# Reading a Nanobody Interface, One Mutation at a Time

## How the starting design sits

The target is a stress-response A/B barrel domain-containing protein from Dikarya, possibly one domain of a longer chain. The binder is a nanobody. Every structure and outcome below is computed by a model; nothing has been measured.

Target sequence: MTVVHTVLLRFKEDAGADQVKMAIADLLDLKVKCVRADTKQPYMQVTSGGKDNSVEGLRVQQGFQYAFVMEFESTADRDYYAKSDPAHQAYVKTYMPIFEKVIVFDYSKMEF

Starting design: EVQLVESGGGLVQAGGSLRLSCVASGILLGLGMSAWYRQPPGNERDWVATILHGVGVSADSVKGRFTVSRDNAKNTLYLQMNSLEPEDTATYYCWDNLSDIWGQGTLVTVSS

Predicted starting complex, target first:
């Protein structure tokens, strides 16, 4: 029961280019830093992501710049990531001040 | 209809505590960032705290005293305010990042 966790991000206009690069790198590094509390083993994969290069402009008002796609083997792992994981919490605490907009969209693969 | 409705404000003595609530309808707070702002009498609206994925970040002026939290099952944002000071007197507003919707505000008055 794979859960796909998709994040779209827009950074504040005044965020430094180096801060943005670090925020992206540290987000990608969560695949090794996020571990289950009991086993201390990684449980999350970062399977896709990148900078927006769309040409239609349908993202107009929101201005999202980056997408990141993570996968979890279970809803329990996704819930732990979202609510409790200390590496994820530290990431959010460090970088949320430079986020302008964030949207999170989760789904189970091919479930409509 | 989309609404954010704050409650829990009132008159409190310095050193006291209050818990503010913001109930959302027509939108889901859990999809992105939610925040509290406050507007002191005769002043601009100031950022107080923001929450994303169960992680809250607070302004320096309230760090250690105010805690933001969110109950996604109840679609409700909270602000626990401890060790209140007269400078905390303001109208407190709930804000949803994705929808850019504000509540009507709830007044907090801290007497010395």
């Amino acid at each position: 029961m794979t859960v796909v966790h998709t994040v779209l991000l827009r950074f504040k206009e005044d965020a430094g280019a180096d801060q943005v690069k670090m925020a992206i790198a540290d987000l990608l590094d969560l695949k090794v830093k996020c571990v289950r509390a009991d086993t201390k083993q990684p449980y999350m994969q970062v399977t896709s992501g990148g900078k927006d290069n769309s040409v239609e402009g349908l993202r107009v008002q929101q201005g999202f710049q980056y997408a990141f796609v993570m996968e979890f083997e279970s809803t329990a792992d996704r819930d732990y990531y979202a609510k409790s994981d200390p590496a994820h919490q530290a990431y959010v605490k460090t970088y949320m001040p430079i986020f302008e907009k964030v949207i999170v969209f989760d789904y189970s693969k091919m479930e409509f | 209809e989309v609404q954010l409705v704050e409650s829990g404000g009132g008159l409190v003595q310095a050193g006291g505590s209050l818990r503010l609530s913001c109930v959302a309808s027509g939108i889901l707070l859990g999809l992105g960032m939610s925040a509290w702002y406050r507007q002191p009498p005769g002043n601009e609206r100031d950022w107080v705290a923001t929450i994303l994925h169960g992680v809250g970040v607070s302004a320096d002026s309230v760090k250690g005293r105010f805690t933001v939290s969110r109950d996604n099952a109840k679609n409700t944002l909270y602000l626990q305010m401890n060790s209140l000071e007269p400078e905390d007197t303001a109208t407190y507003y709930c804000w949803d990042n994705l929808s850019d919707i504000w509540g009507q505000g709830t007044l907090v008055t801290v007497s010395s």

The target offers a greasy patch, built from Val92, Met96, Phe99 and Val102, beside a strand whose backbone can hydrogen-bond. Polar and charged residues, including His5, His88, Lys83, Gln89, Lys93 and Lys101, surround these features.

In the starting model, the binder's CDR1 and CDR2 cover the patch. Met33 and Leu52 fill its middle, with Thr50 touching Met96. Val55 and Val57 lie over the helix carrying Gln89, Val92, Lys93 and Met96, while His53 reaches His88 and Val104. The backbone of Leu31 bonds to that of Val104. In CDR3, Asn97 holds the strand at Glu100, Lys101 and Val102, and Leu98 rests on Ile103.

Each trial changes the template, meaning the best design so far. A mutation is carried forward only if it improves the prediction.

## The CDR2 tip and the CDR1 edge

Trial 1. True or false: relative to the template, H53F would favor binding to the target.

Prediction: True, by a plain margin, so Phe53 enters the template. His53 hydrogen-bonds to the target's His88 and packs against His88 and Val104. Phe53 gives up that bond but keeps both packing contacts and adds His5. A likely reason is that a larger, less polar ring suits this mixed aromatic and greasy surface.

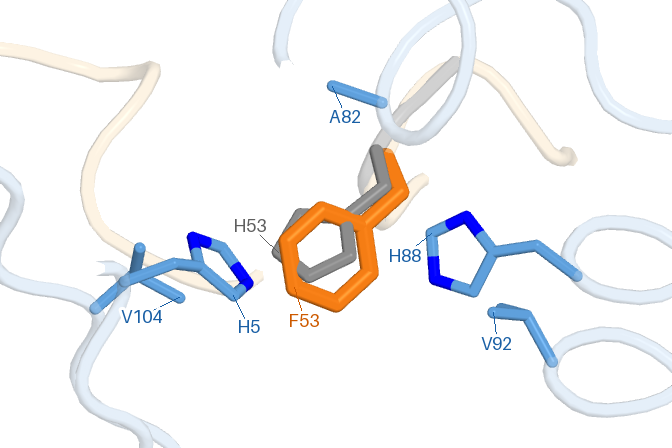
H53F near the target's His5, His88 and Val104, with the old side chain gray, the new one orange and the target residues blue. The close-ups each come from a single predicted structure, whose polar contacts are dashed; the text follows the consensus of the predictions, so the two can differ.

Trial 2. Before I put L31R on the order sheet, tell me: does it hurt binding to the target?

Prediction: No, it's essentially neutral, and the template keeps Leu31. The only listed contact here, a backbone-to-backbone hydrogen bond with the target's Val104, is the same for Leu31 and Arg31. That probably explains the tie: the side chain contributes little either way.

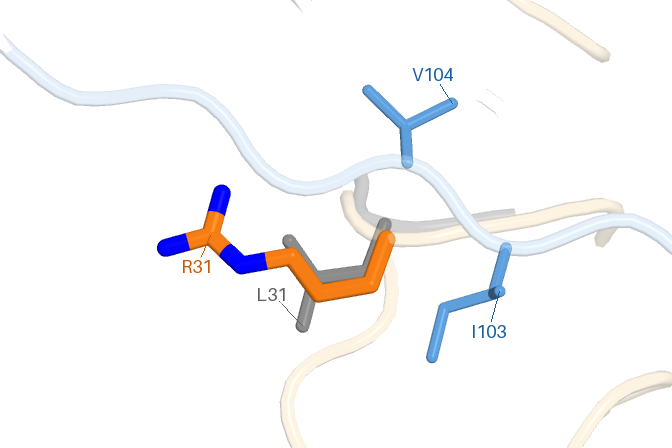
L31R beside the target's Ile103 and Val104.

## Position 53 paired with CDR3

Trial 3. Does F53I/L98F make the binder–target association less stable?

Prediction: Yes, it becomes plainly less stable, and the template is unchanged. Ile53 still packs on the target's His88 and Val104 and gains Ala82, but loses His5. Phe98 stays on Ile103, as Leu98 did, while Met33 loses Phe99. Losing the aromatic ring at 53 may matter, but the two mutations came together and can't be separated.

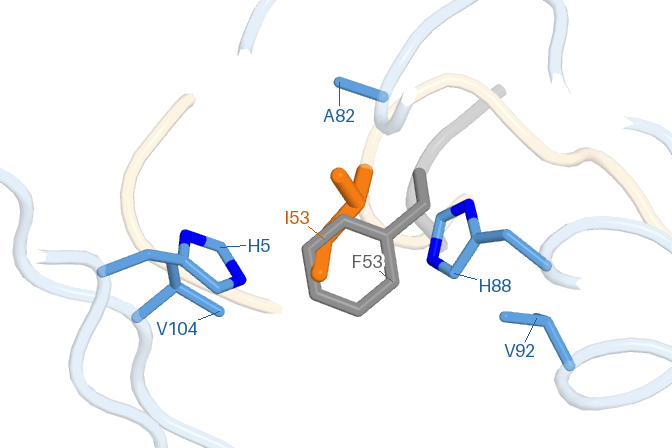
F53I, from the paired trial with L98F, near the target's His5, Ala82, His88 and Val104.

Trial 4. Classify the effect of F53Y/L98V on interface affinity: enhancing, neutral, or detrimental?

Prediction: Enhancing, by a plain margin; both mutations join the template. Tyr53 keeps the ring's packing on the target's His5 and His88, adds Ala82 and Val92, and hydrogen-bonds to His5, though it gives up Val104. Val98 still packs on Ile103. Tyrosine's mix of aromatic and polar character plausibly suits this site, but Val98 may share the credit.

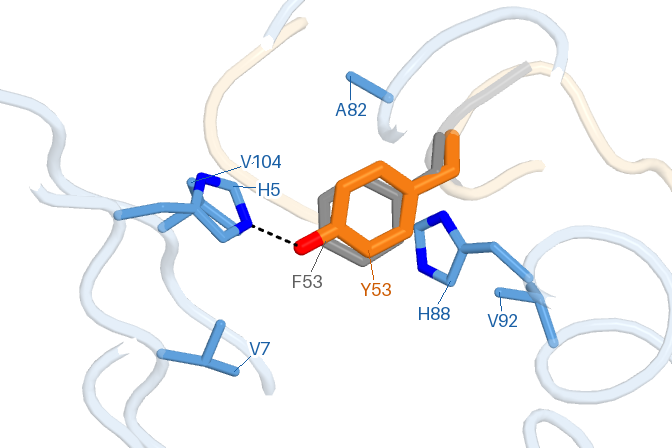
F53Y, from the paired trial with L98V, near the target's His5, Ala82, His88 and Val92.

Trial 5. State whether N97E is favourable or unfavourable for binding.

Prediction: Unfavourable, by a large margin, so Asn97 stays. Asn97's side chain hydrogen-bonds to the target's backbone at Glu100 and Val102, and its own backbone bonds to Lys101. Glu97 keeps the Val102 bond and packs on Lys101 and Val102, but loses the other two bonds. The longer side chain probably fits this spot poorly, even with Lys101's positive charge nearby.

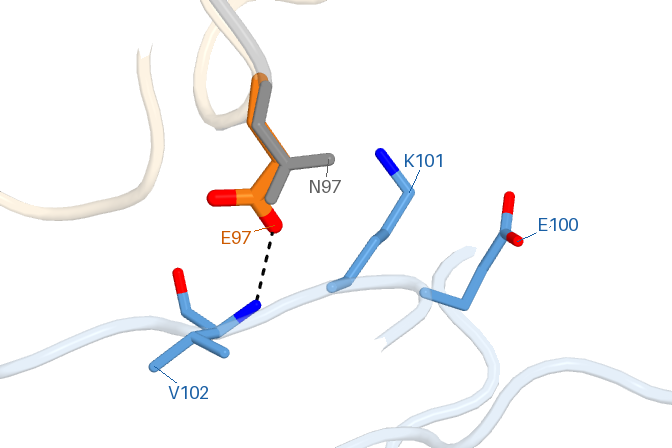
N97E beside the target's Glu100, Lys101 and Val102.

## The greasy centre

Trial 6. Is L52I/Y53R expected to be affinity-enhancing or affinity-reducing?

Prediction: Expected to be strongly reducing; neither mutation is kept. Leu52 packs on the target's Val92, Met96, Phe99 and Val102, and Tyr53 contacts His5, Ala82, His88 and Val92. The model settles on no reliable placement for the variant, so its new contacts can't be read. Replacing tyrosine's ring with a charged chain is a plausible problem, but the blame can't be divided.

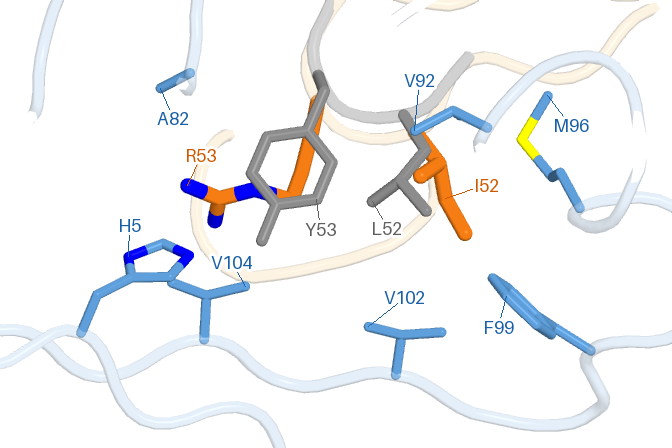
L52I/Y53R laid onto the earlier design's pose, near the target's His5, Val92, Met96, Phe99 and Val102.

Trial 7. True or false: relative to the template, M33Q would favor binding to the target.

Prediction: False; it would strongly disfavor binding, and Met33 stays. Met33 sits against the target's Met96, Phe99 and Val102. With Gln33 the model gives no dependable pose, so no replacement contacts can be described. The likely cost is placing a polar side chain where the surroundings are hydrophobic.

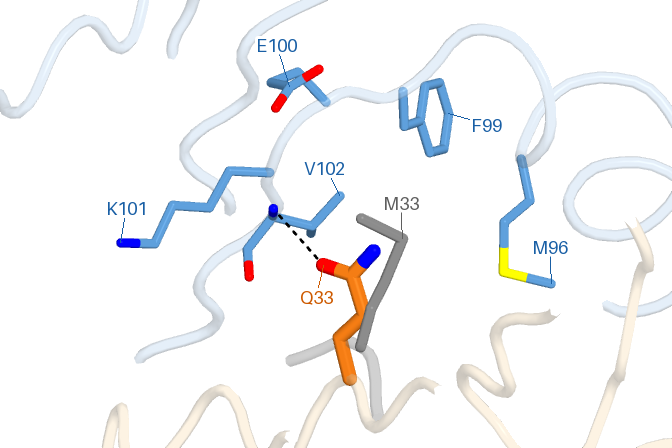
M33Q near the target's Met96, Phe99 and Val102.

Trial 8. Before I put M33L/N97L on the order sheet, tell me: does it hurt binding to the target?

Prediction: Yes, binding suffers badly, and the template stands. Again the variant's placement is too uncertain to read. What is at stake is Met33's greasy packing and Asn97's hydrogen bonds to the strand. Leucine can't make side-chain hydrogen bonds, which probably hurts at 97; the trial doesn't isolate the effect of M33L.

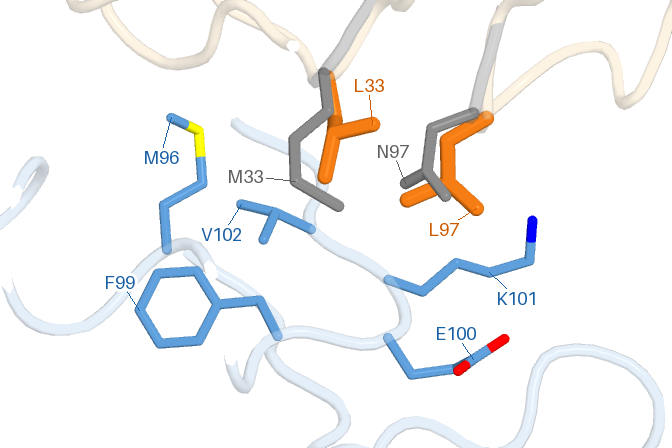
M33L/N97L laid onto the earlier design's pose, near the target's Met96, Phe99, Glu100, Lys101 and Val102.

## CDR3 grip and CDR2 support

Trial 9. Does N97Q make the binder–target association less stable?

Prediction: Yes, much less stable, so Asn97 remains. Gln97 still hydrogen-bonds to the target's Val102 backbone and packs on Lys101 and Val102. Missing are the side-chain bond to Glu100's backbone and the binder backbone's bond to Lys101. Glutamine carries the same amide as asparagine on a longer chain, so length is the likely culprit.

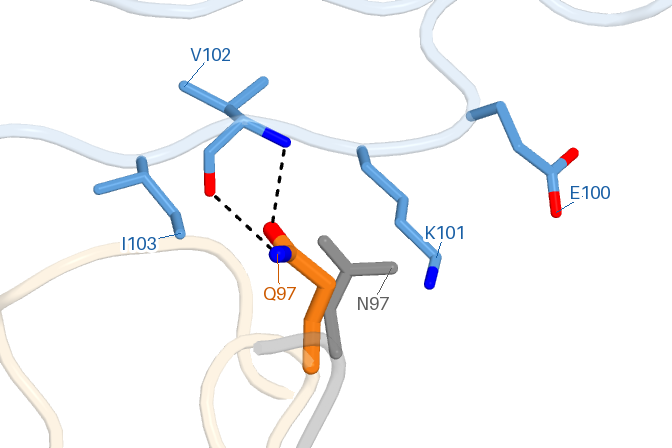
N97Q beside the target's Glu100, Lys101 and Val102.

Trial 10. Classify the effect of Y53Q on interface affinity: enhancing, neutral, or detrimental?

Prediction: Detrimental, by a plain margin; Tyr53 stays. Gln53 hydrogen-bonds to the target's His5 and His88, one more partner than Tyr53 has, yet packs only on His88. Contacts with Ala82 and Val92 disappear. The extra bond apparently doesn't repay the lost aromatic surface.

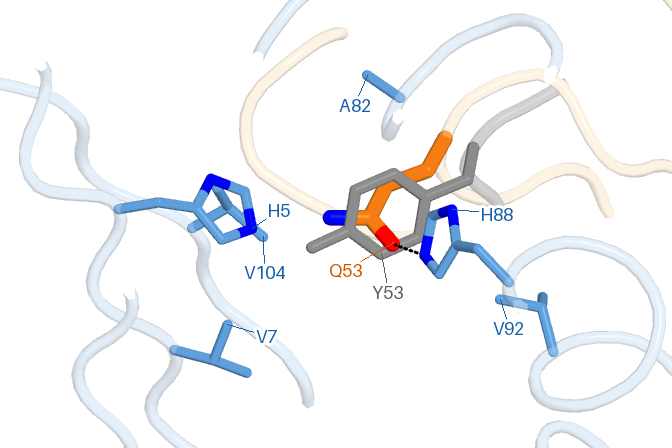
Y53Q near the target's His5, Ala82, His88 and Val92.

Trial 11. State whether G56P is favourable or unfavourable for binding.

Prediction: Unfavourable, by a large margin, so Gly56 is retained. Gly56 lies only lightly against the target's Lys93 and Met96, and Pro56 keeps just the touch on Lys93. So small a change doesn't explain so large a drop. Rigid proline may disturb the shape of CDR2, though the contacts can't confirm it.

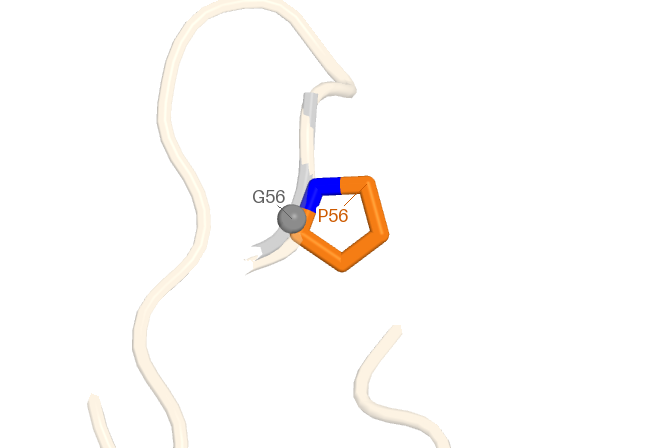
G56P in CDR2, with no target residue close enough to be drawn.

Trial 12. Is T50G expected to be affinity-enhancing or affinity-reducing?

Prediction: Expected to be strongly reducing; Thr50 stays. Both residues touch the target's Met96 only lightly, but changes appear elsewhere. Met33 loses Val102, Tyr53 loses Val92, and Asn97 loses its bond to Glu100's backbone. Val57 gains Pro97, and the binder's Asp100 gains a salt bridge with Lys101. Glycine's missing side chain may leave neighbouring residues less well supported.

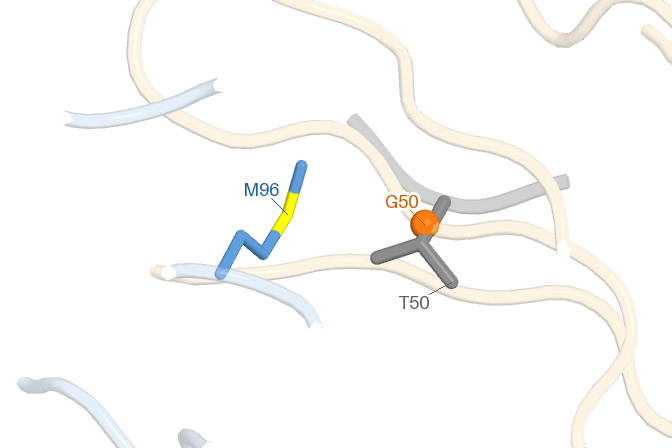
T50G beside the target's Met96.

## Loop edges and the strand

Trial 13. True or false: relative to the template, L31E/S58Y would favor binding to the target.

Prediction: False; it would strongly disfavor binding, and neither mutation is kept. Leu31's backbone bond to the target's Val104 is gone, and Glu31 only grazes Lys83. Position 58 has no lasting target contact before or after, while Tyr53 loses Val92. The missing backbone bond is a plausible cost, but the pair can't be untangled.

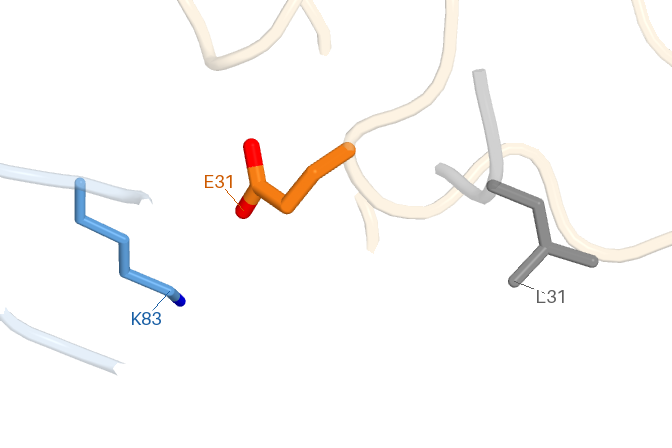
L31E, from the paired trial with S58Y, near the target's Lys83, with the old binder laid onto the new pose.

Trial 14. Before I put N97D on the order sheet, tell me: does it hurt binding to the target?

Prediction: Yes, binding suffers badly, and Asn97 stays. Asp97 keeps its backbone bond to the target's Lys101 and its side-chain bond to Val102's backbone, and adds a salt bridge with Lys101. It loses the bond to Glu100's backbone. That loss is the likeliest clue, since an acidic group lacks the amide's NH to share.

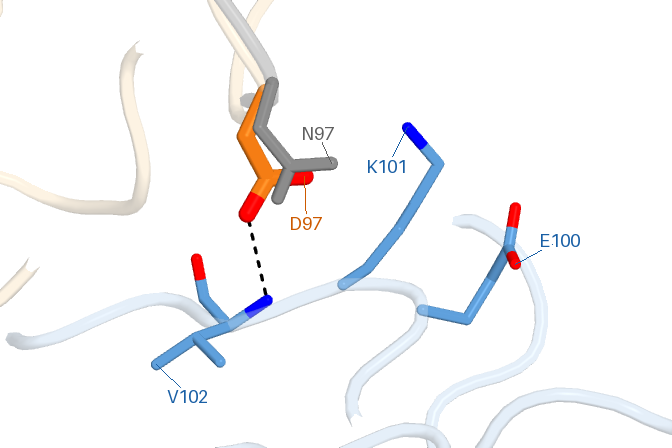
N97D beside the target's Glu100, Lys101 and Val102.

Trial 15. Does G56L make the binder–target association less stable?

Prediction: Yes, much less stable; the template keeps Gly56. Leu56 gains a hydrogen bond from its backbone to the target's Lys93, where Gly56 made only light contact. The contacts therefore don't explain the loss. Perhaps the loop needs glycine's small size here.

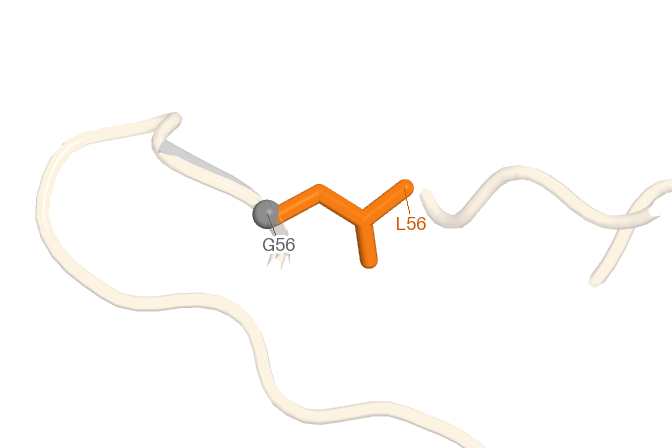
G56L in CDR2, with no target residue close enough to be drawn.

Trial 16. Classify the effect of G54S on interface affinity: enhancing, neutral, or detrimental?

Prediction: Enhancing, by a plain margin, so Ser54 joins the template. Gly54 has no steady contact with the target. Ser54 hydrogen-bonds to the backbone of Lys83 and to Gln89. A small polar side chain probably helps by supplying bonds that glycine, lacking a side chain, cannot.

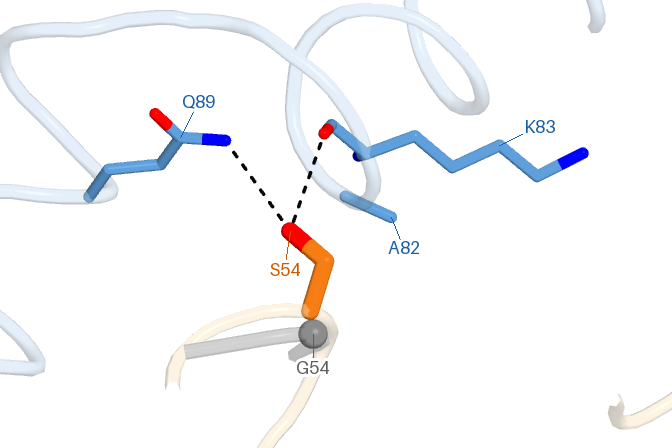
G54S near the target's Ala82, Lys83 and Gln89.

## CDR2 and CDR1 around the new serine

Trial 17. State whether Y53Q, now beside Ser54, is favourable or unfavourable for binding.

Prediction: Unfavourable, by a large margin; Tyr53 stays. Gln53 keeps only a hydrogen bond to the target's His88. Tyr53's bond to His5 and its packing on His5, Ala82, His88 and Val92 all vanish. The lost aromatic surface is again the likely reason.

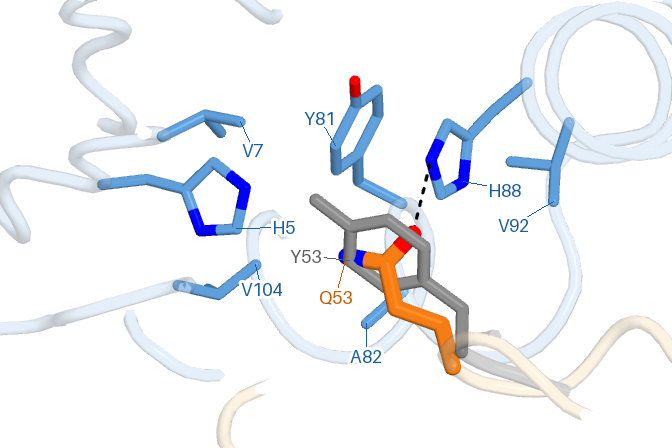
Y53Q, in the design carrying Ser54, near the target's His5, Ala82, His88 and Val92.

Trial 18. Is V57D expected to be affinity-enhancing or affinity-reducing?

Prediction: Expected to be neither, so the template keeps Val57. Val57 packs on the target's Lys93 and Met96; Asp57 only grazes Met96 and Pro97, and Thr50 loses its packing on Met96. These losses would suggest a cost, and the contacts don't show what offsets it.

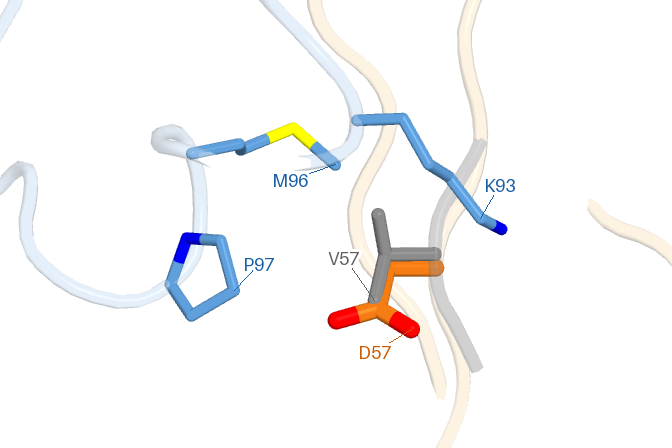
V57D near the target's Lys93, Met96 and Pro97.

Trial 19. True or false: relative to the template, G32L would favor binding to the target.

Prediction: False; it would plainly disfavor binding, and Gly32 stays. Leu32 packs on the target's Val102, Ile103 and Val104, where Gly32 barely reaches Val102, and the binder's Asp100 gains a salt bridge with Lys101. In exchange, Leu31 loses its backbone bond to Val104, Met33 loses Met96 and Leu52 loses Val102. The bulkier side chain probably displaces better-placed neighbours.

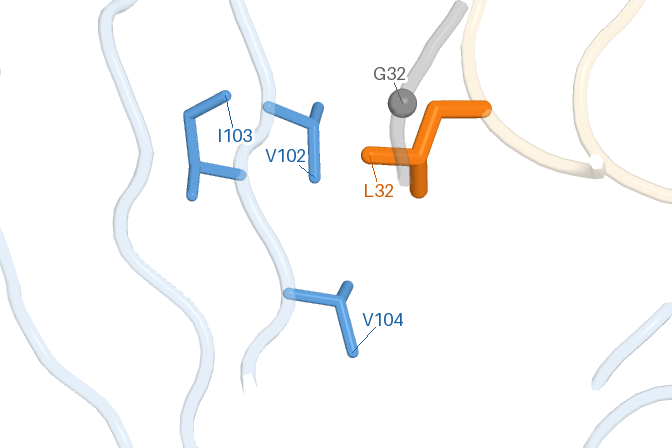
G32L beside the target's Val102, Ile103 and Val104.

## The finished interface

The best design carries H53Y, G54S and L98V relative to the start, and is predicted to bind far better.

Final design: EVQLVESGGGLVQAGGSLRLSCVASGILLGLGMSAWYRQPPGNERDWVATILYSVGVSADSVKGRFTVSRDNAKNTLYLQMNSLEPEDTATYYCWDNVSDIWGQGTLVTVSS

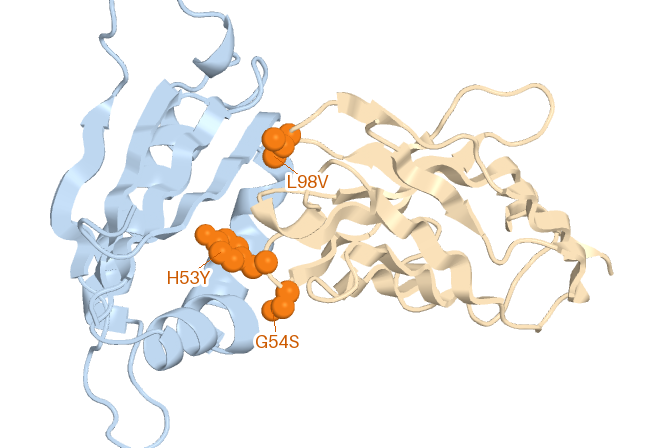
The whole final complex, with the target pale blue, the binder pale orange and the side chains that differ from the start shown as orange spheres.

## What this target wants from a binder

The predictions favor a greasy centre with a polar grip on either side. At 33, methionine suits Met96, Phe99 and Val102; glutamine is predicted to fail there, while leucine was tried only alongside N97L. Leu52 fills the same patch, but its one replacement came with Y53R, so its own importance is unproven.

Position 53 favors an aromatic side chain. Phenylalanine improves on histidine, and tyrosine does better still, though it arrived with Val98. Glutamine loses in both settings. Isoleucine and arginine also accompany losses, each with a partner mutation. At 54, serine adds useful hydrogen bonds.

Asn97 looks hard to replace. Glutamate, glutamine and aspartate all lose the bond to Glu100's backbone, and even a salt bridge to Lys101 doesn't rescue aspartate. At 98, a greasy residue keeps touching Ile103, but the best choice was never isolated.

Some positions seem to matter through loop shape or support. The predictions favor glycine at 32 and 56 and threonine over glycine at 50. At 31, the backbone bond to Val104 appears to matter more than the side chain, since arginine keeps it at no cost. Position 57 tolerates aspartate.

What to avoid, then, is polarity in the greasy centre, a lost ring at 53, a longer or acidic side chain at 97, and bulk where the loops need glycine. A new contact is no guarantee: several variants gain one and are still predicted to bind worse.